# Fitting a minibinder to a putative acetyltransferase

How does a small protein hold a surface where oily side chains lie among acids, arginines and loops? It must cover the hydrocarbon while offering partners to any polar groups it buries. That was the problem posed to a 64-residue minibinder by a putative acetyltransferase from Symmachiella dynata.

Target sequence: MRHASASDLEFIAESFVKIPRFMQSGETDAYIAALPTQVDDSIRELASRYICDDDRIALVVESEGQLIACLLGEIRQPSLTAANLGDVGFISICWVEPQFRNSGCAAKLVSEAEEWFCSRGIELLEVSYMAKNETAANVWQQLGFEPFRVLAYKSLAGD

Starting binder: MLKELGKTPREVAFEAARYLRKNGIEPSLSNAKEFLKEHYPGLSEDEASRVLSYYYFDSGLYVH

The predicted pose of the binder on its target:
């Protein structure tokens, strides 16, 4: 596991669409079906910021010369903007290739990100995940993340 | 520049989303970037990247 470099840009950029592609291949709702699944130059530009910016982090995991996982994060304002809190660490992406799931990659990535955020004076981390993704919810709760908000929708077209 | 306008990157991201929706424009990251070039031409690349991060990741759909 290491910090990403410019040579990792394509893998990092593809990670932006990995979860949408995965979610669209399984359980799909109106929100998931509308997500982008193609990498373009704007995604590559944003991905490069996670590699280069001092208040962003990009970590990758290699196995036998292949990239198999990544984590992207940034220091930003808290999700509850009215809360009397300082800046938080936000985990934007945590992706592990399917064949490497249950290998401890996610735990190692998150542990390294926690140390990085802590070294910058951050005391609170946030992550967001799809409520219907019970596997992700279980993993994040096992890593010590406590859910604090649910975003719900209702279709008026005969739900 | 955004502080001088009394705006946060998150507010500008929502503005972009509203604009694109109202004009029938696909709400891609690329089109949000074009909105910024047109309506905030003095925005630094760093500020633009903060707006675009909120635009793309605010839903929280991109975590394992």
């Amino acid at each position: 596991m290491r910090h990403a470099s410019a040579s990792d840009l394509e893998f990092i950029a593809e990670s932006f669409v990995k979860i949408p592609r995965f979610m669209q291949s399984g359980e799909t709702d109106a929100y998931i079906a509308a997500l982008p699944t193609q990498v373009d130059d704007s995604i590559r530009e944003l991905a490069s910021r996670y590699i280069c910016d001092d208040d962003r982090i990009a970590l990758v995991v290699e196995s036998e010369g292949q990239l198999i996982a990544c984590l992207l994060g940034e220091i930003r304002q808290p999700s509850l903007t009215a809360a009397n809190l300082g800046d938080v660490g936000f985990i934007s992406i945590c992706w592990v290739e399917p064949q490497f799931r249950n290998s401890g990659c996610a735990a190692k990535l998150v542990s390294e990100a926690e140390e990085w955020f802590c070294s910058r004076g951050i005391e609170l981390l946030e992550v967001s995940y799809m409520a219907k993704n019970e596997t992700a919810a279980n993993v994040w709760q096992q890593l010590g993340f406590e859910p604090f908000r649910v975003l719900a929708y209702k279709s008026l077209a005969g739900d | 520049m955004l502080k001088e306008l009394g705006k946060t990157p998150r507010e500008v991201a929502f503005e972009a989303a509203r604009y694109l929706r109202k004009n029938g424009i696909e709400p891609s990251l690329s089109n949000a970037k074009e909105f910024l070039k047109e309506h905030y031409p003095g925005l630094s690349e760093d500020e633009a990247s903060r707006v675009l991060s909120y635009y793309y990741f605010d839903s929280g759909l991109y975590v394992h």

Every structure and binding effect here came from computation, and none was measured. Each trial changed the incumbent, the best binder up to that point.

## Trial 1

We begin in the binder's third helix with Y54->W, whose predicted effect was neutral. Tyrosine had rested against target R76, and the larger indole also reached Q77, but that did not displace the starting design.

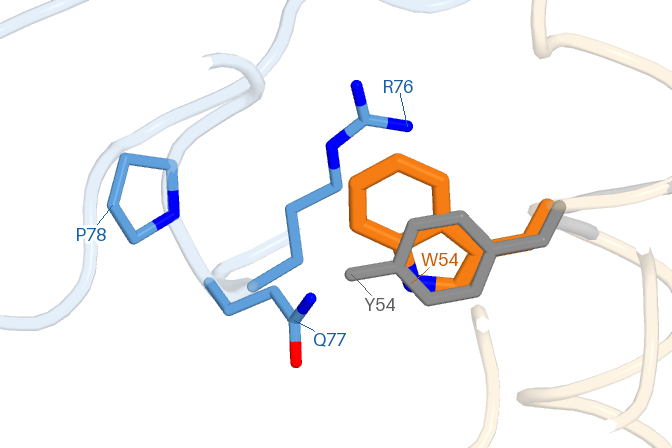
Y54->W near target R76, Q77 and P78, with the old side chain gray, the new one orange and target residues blue. Each close-up shows one of several predicted models, with close polar atoms joined by dashes; the text counts only contacts that most of the models share.

## Trial 2

Together, S49->A, R50->K, Y56->V and F57->M had a strongly negative predicted effect. Binder S49 had hydrogen-bonded to target R56, and binder R50 had paired with target D53, D55 and E74. Both aromatics had lain against target F16. No reliable pose emerged, and blame could not be divided.

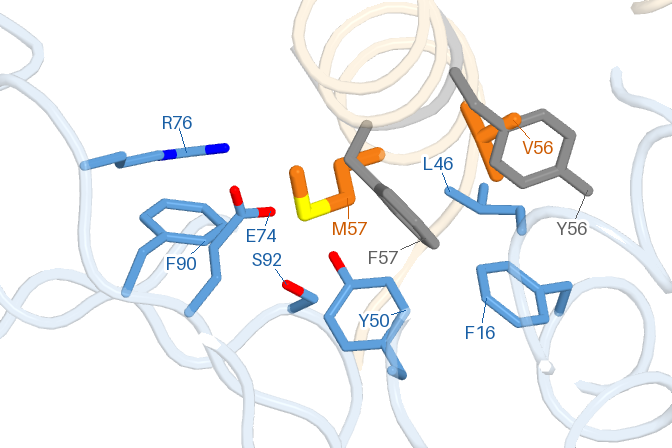
F57->M and Y56->V amid target F16, L46, Y50 and F90.

## Trial 3

The predicted effect of L29->F, K33->E, Y56->W and Y62->F was negative. Originally, binder L29 had nestled against target S42, I43 and L46, while binder K33 paired with target E45. Crowding and charge repulsion were plausible causes, but the placement was too uncertain to tell.

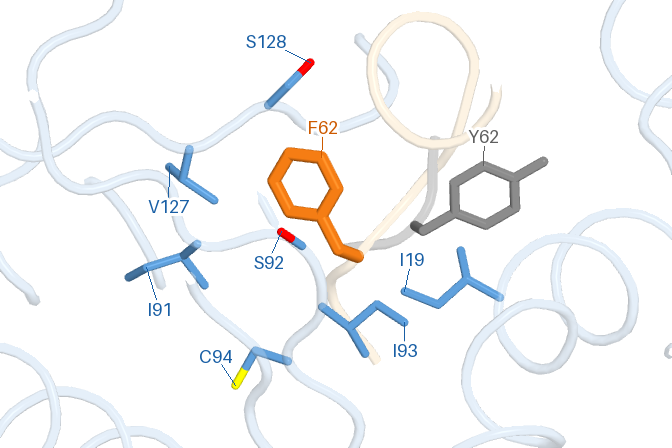
Y62->F near target I19, C94 and V127.

## Trial 4

K33->R, in the second helix, was predicted to be neutral. Arginine kept the salt bridge to target E45, suggesting that either cation could serve, although binder S30 and R50 lost links to target S42 and E74, respectively.

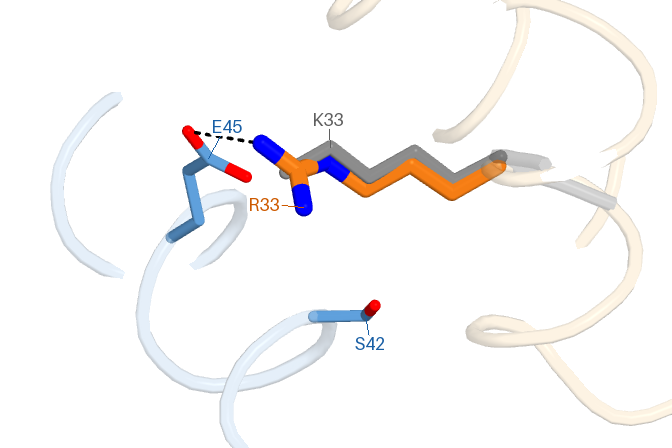
K33->R beside target S42 and E45.

## Trial 5

E45->D with D46->S, in the third helix, made no appreciable predicted difference. Serine removed an acid near target D53, and the new aspartate's backbone hydrogen-bonded to target R49. Binder R50, however, lost its salt bridge to target D53, perhaps offsetting any benefit.

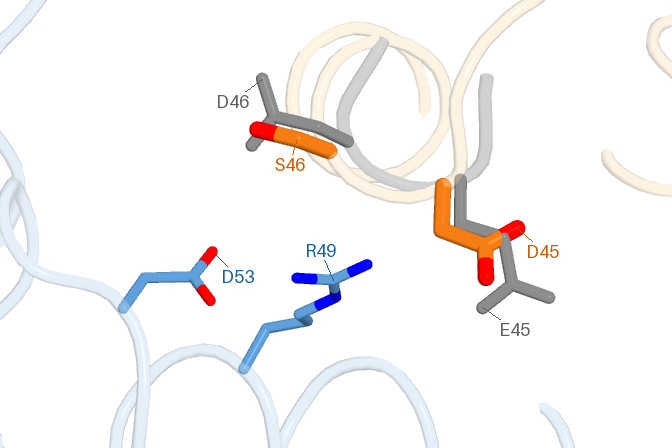
D46->S and E45->D near target R49 and D53.

## Trial 6

For V63->T, in the tail, the predicted effect was again neutral. Both side chains merely grazed target I19 and C94, and the added hydroxyl found no steady partner.

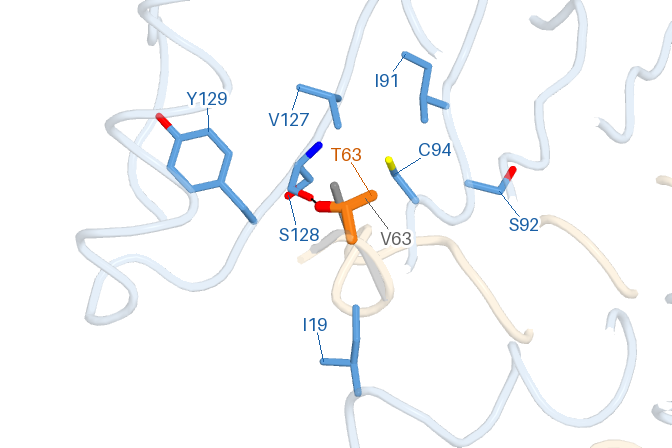
V63->T near target I19, C94 and S128.

## Trial 7

F57->V alone had a negative predicted effect. The phenyl ring had fitted among target F16, Y50, S92 and I93. With valine the pose became uncertain, probably because so short a side chain could not fill that largely hydrophobic space.

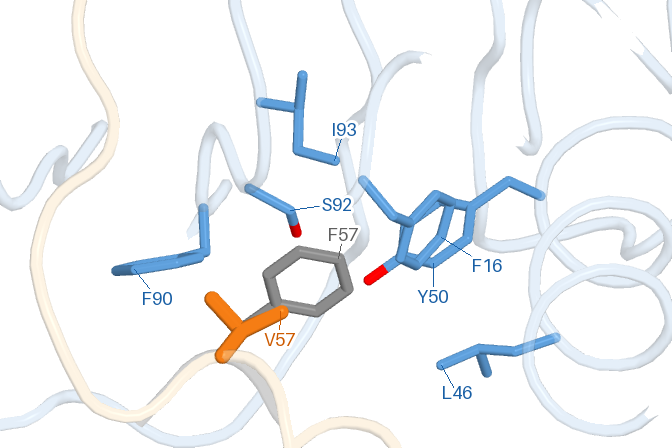
F57->V among target F16, Y50, S92 and I93.

## Trial 8

With S30->N, in the second helix, the predicted effect was positive. Serine had offered only a backbone hydrogen bond to target S42. Asparagine bonded to that residue's side chain and backbone, lay against target D40, and bonded to it through its own backbone. The longer amide, both donor and acceptor, apparently suited this polar spot. Meanwhile, target E74 exchanged binder R50 for binder S53 as its partner. This design became the incumbent.

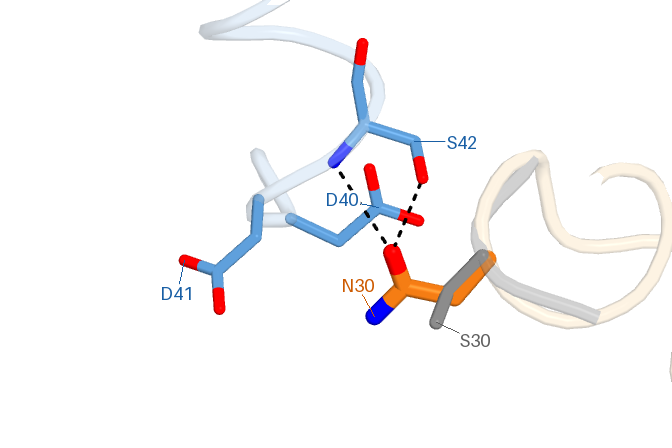
S30->N beside target D40, D41 and S42.

## Trial 9

Pairing K33->F with F57->M gave a negative predicted effect. Phenylalanine gave up the salt bridge to target E45 and scarcely reached the surface. Methionine kept the old ring's neighbors, though perhaps less snugly. Either change could have been responsible.

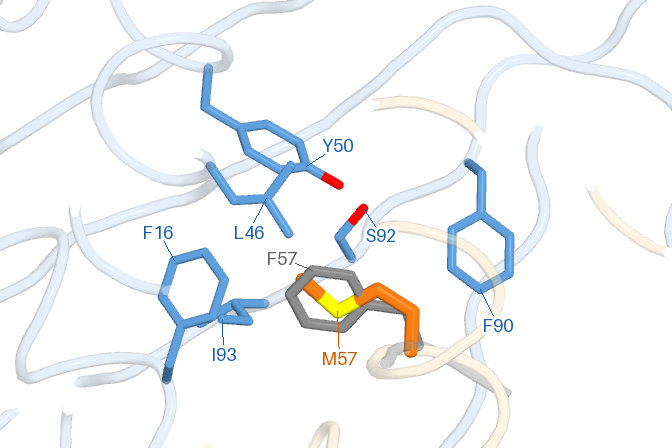
F57->M among target F16, Y50, S92 and I93.

## Trial 10

Y54->W returned on the new incumbent, and its predicted effect was neutral. The indole lay against target R76 and Q77 but forfeited tyrosine's hydrogen bond to the Q77 backbone, seemingly an even trade.

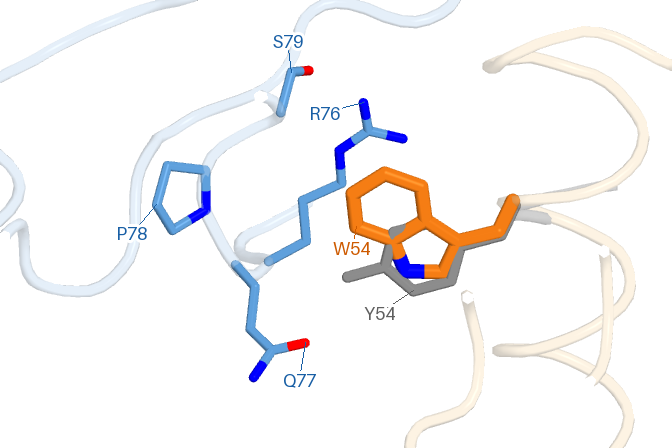
Y54->W along target R76, Q77, P78 and S79.

## Trial 11

V63->L left the prediction essentially unchanged. Valine had no steady partner in the incumbent, and the longer leucine only brushed target L35 and M130.

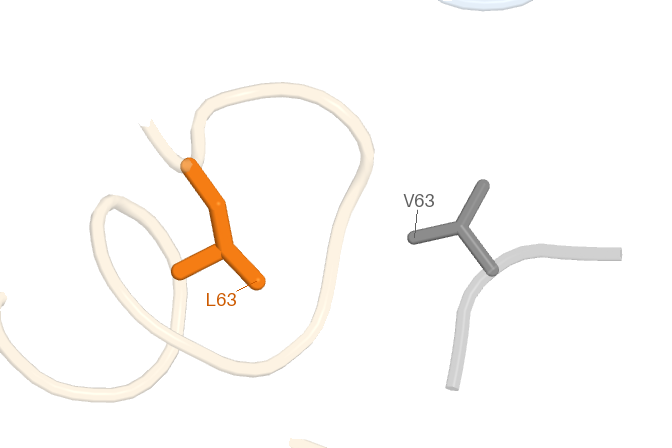
V63->L, with the old binder laid onto the new pose and no target residue close enough to draw.

## Trial 12

L29->K and H64->T came next, with a severely negative predicted effect and no trustworthy pose. Binder H64 had hardly met the target, whereas binder L29 had leaned on target S42 and I43. Placing a charge against that isoleucine seemed the likelier cause, though it was not tested alone.

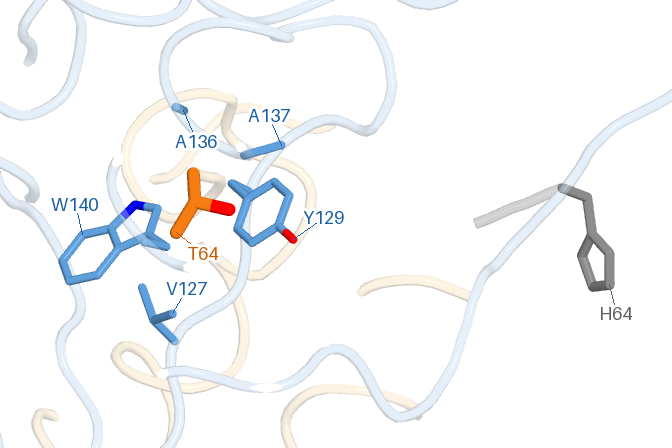
H64->T near target V127, Y129 and W140, with the variant laid onto the earlier design's pose.

## Trial 13

For D46->E with Y56->N, the predicted effect was strongly negative, and the binder could not be placed with confidence. Binder D46 had paired with target R49. Binder Y56 had hydrogen-bonded to the backbone of target F16 while covering F16, P36 and I43. Glutamate preserved the charge, but asparagine lacked the ring's reach and surface, making it the stronger suspect.

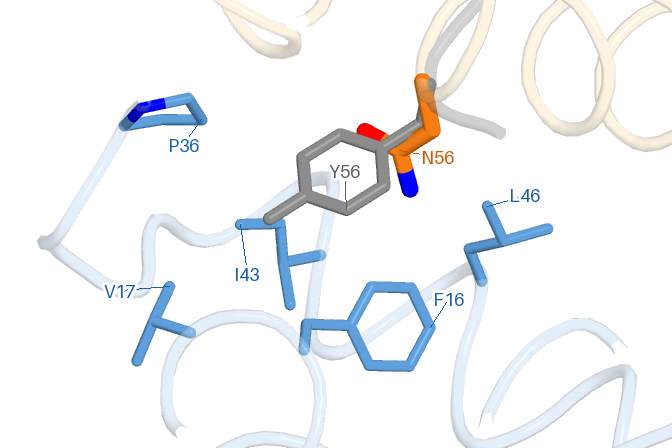
Y56->N near target F16, P36 and I43, with the variant laid onto the earlier design's pose.

## Trial 14

R10->K, in the first helix, accompanied Y54->W, and the predicted effect was positive. Where arginine had simply rested on target T81, lysine hydrogen-bonded to it and to the backbone of target S79. Tryptophan spread across target R76, Q77 and S79, and binder F57 gained contact with target F90. Since tryptophan alone had been neutral, lysine appeared to matter, by itself or by sharing this loop with the indole. Both entered the incumbent.

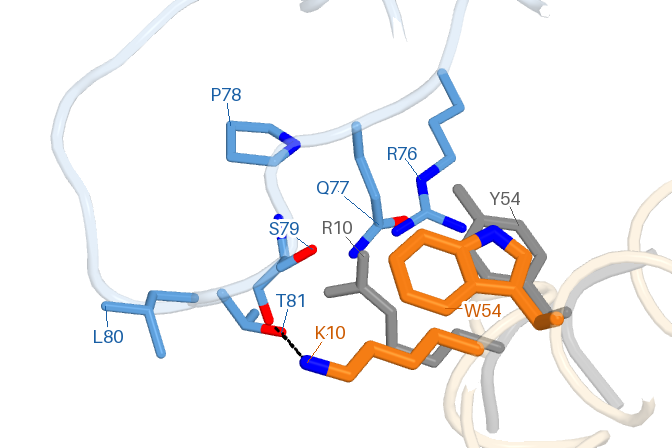
R10->K and Y54->W along the target stretch from R76 to T81.

## Trial 15

The combination K10->E, N30->S, K33->E and W54->Y produced a large negative predicted effect. Glutamate at 10 lost the hydrogen bonds to target S79 and T81, and glutamate at 33 faced target E45 with like charge. Serine no longer bonded to target S42, and tyrosine covered only target R76. The losses could not be weighed separately.

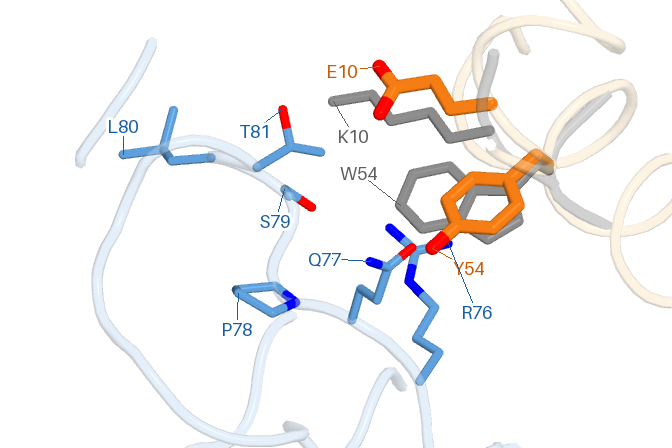
W54->Y and K10->E near target R76, Q77, S79 and T81.

## Trial 16

K10->T, D46->G, L52->I and Y62->W were strongly negative in prediction, leaving no dependable pose. The changes removed the lysine bonded to target S79 and T81 and the acid paired with target R49, and enlarged a ring that had lain on target Y31 and L35. Glycine may also have loosened the third helix.

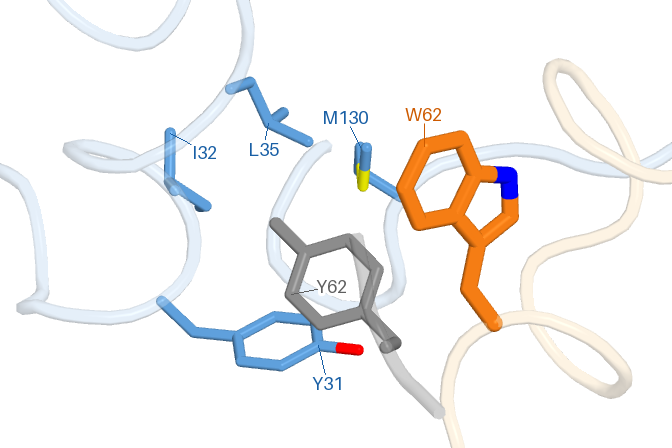
Y62->W near target Y31, I32, L35 and M130.

## Trial 17

V63->T was tried on this later incumbent, where its predicted effect was negative. Valine had no stable contact, and threonine just skimmed target S128. The contacts did not explain the decline.

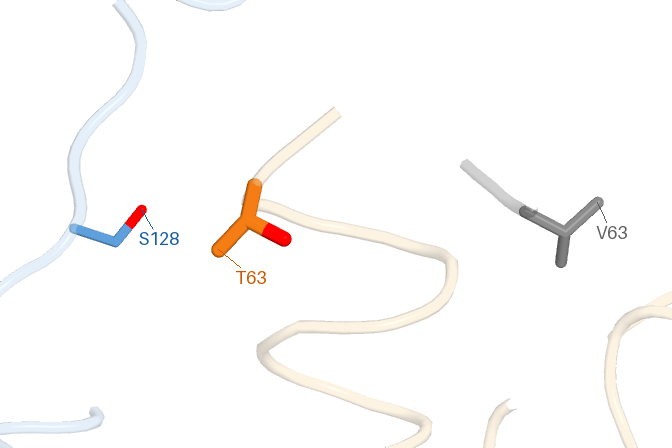
V63->T near target S128, with the old binder laid onto the new pose.

## Trial 18

N30->S, D46->S, S49->D and D58->N gave a sharply negative predicted effect, without a credible pose. The amide beside target S42 was gone, as were the acids paired with target R49 and R76. The new aspartate might also have been repelled by target D53, but no cause was isolated.

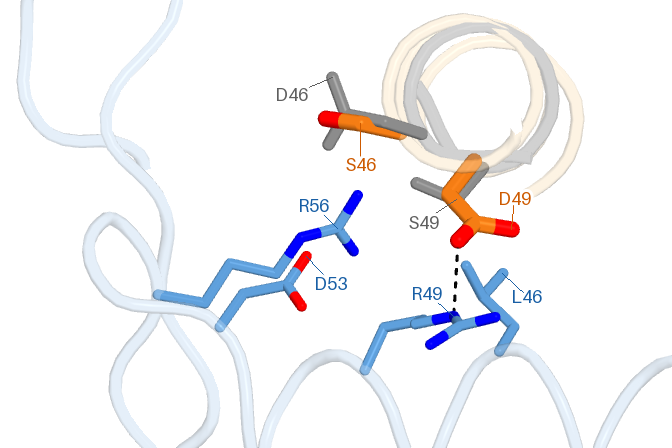
S49->D and D46->S near target R49, D53 and R56.

## Trial 19

G60->L, L61->N, V63->T and H64->A rebuilt the binder's C-terminal end, with a positive predicted effect. Previously, only L61 of these had held steady contact, against target P36. Now leucine at 60 and asparagine both met that proline, and asparagine hydrogen-bonded to the backbone of target F16. Threonine settled against target I19, L35 and M130, while the backbones of binder Y62 and A64 bonded to target S128. Threonine alone had been neutral or negative, so the gain probably depended on its new neighbors. All four changes were kept.

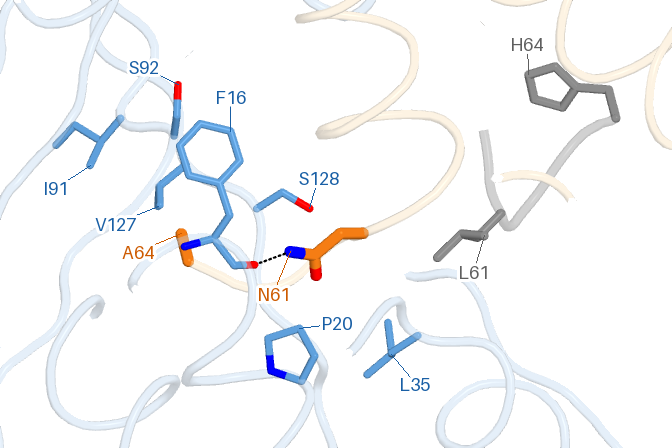
H64->A and L61->N near target F16, L35 and S128, with the old binder laid onto the new pose.

That design was the overall best, predicted to be far better than the start, with a confidently modelled interface.

Final binder: MLKELGKTPKEVAFEAARYLRKNGIEPSLNNAKEFLKEHYPGLSEDEASRVLSWYYFDSLNYTA

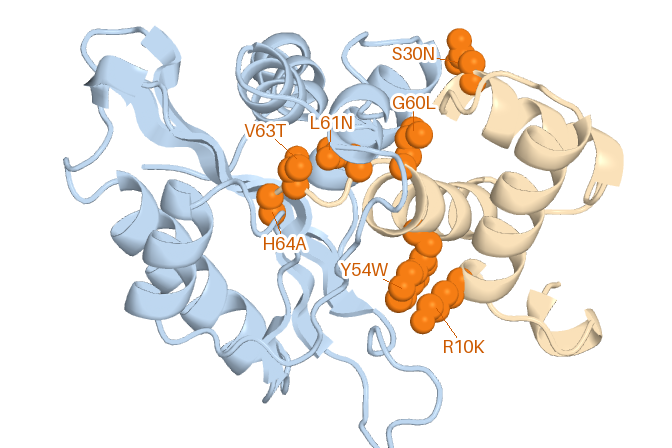
The final complex, with the target pale blue, the binder pale orange and side chains differing from the start as orange spheres.

So what did this target want? The predictions favored an aromatic center, with binder Y56 against target F16, P36 and I43, and binder F57 among target F16, Y50, F90, S92 and I93. Nearby, they favored keeping hydrophobic binder L29 against target I43.

Around that center, the favored designs matched charges: a cation at binder 33 for target E45, binder R50 for target D53, D55 and E74, and binder D46 and D58 for target R49 and R76. Binder S49 and S53 supplied small hydroxyl side chains beside target R56. The predicted gains came from binder N30 at target D40 and S42, binder K10 with W54 along target R76 to T81, and a tail combining nonpolar contact with backbone hydrogen bonds to target S128 and Y129.

The predictions argued against shrinking binder F57 to valine. Less directly, because other changes came along, they disfavored replacing binder Y56, putting a charge at 29, or losing the cation at 10 or 33.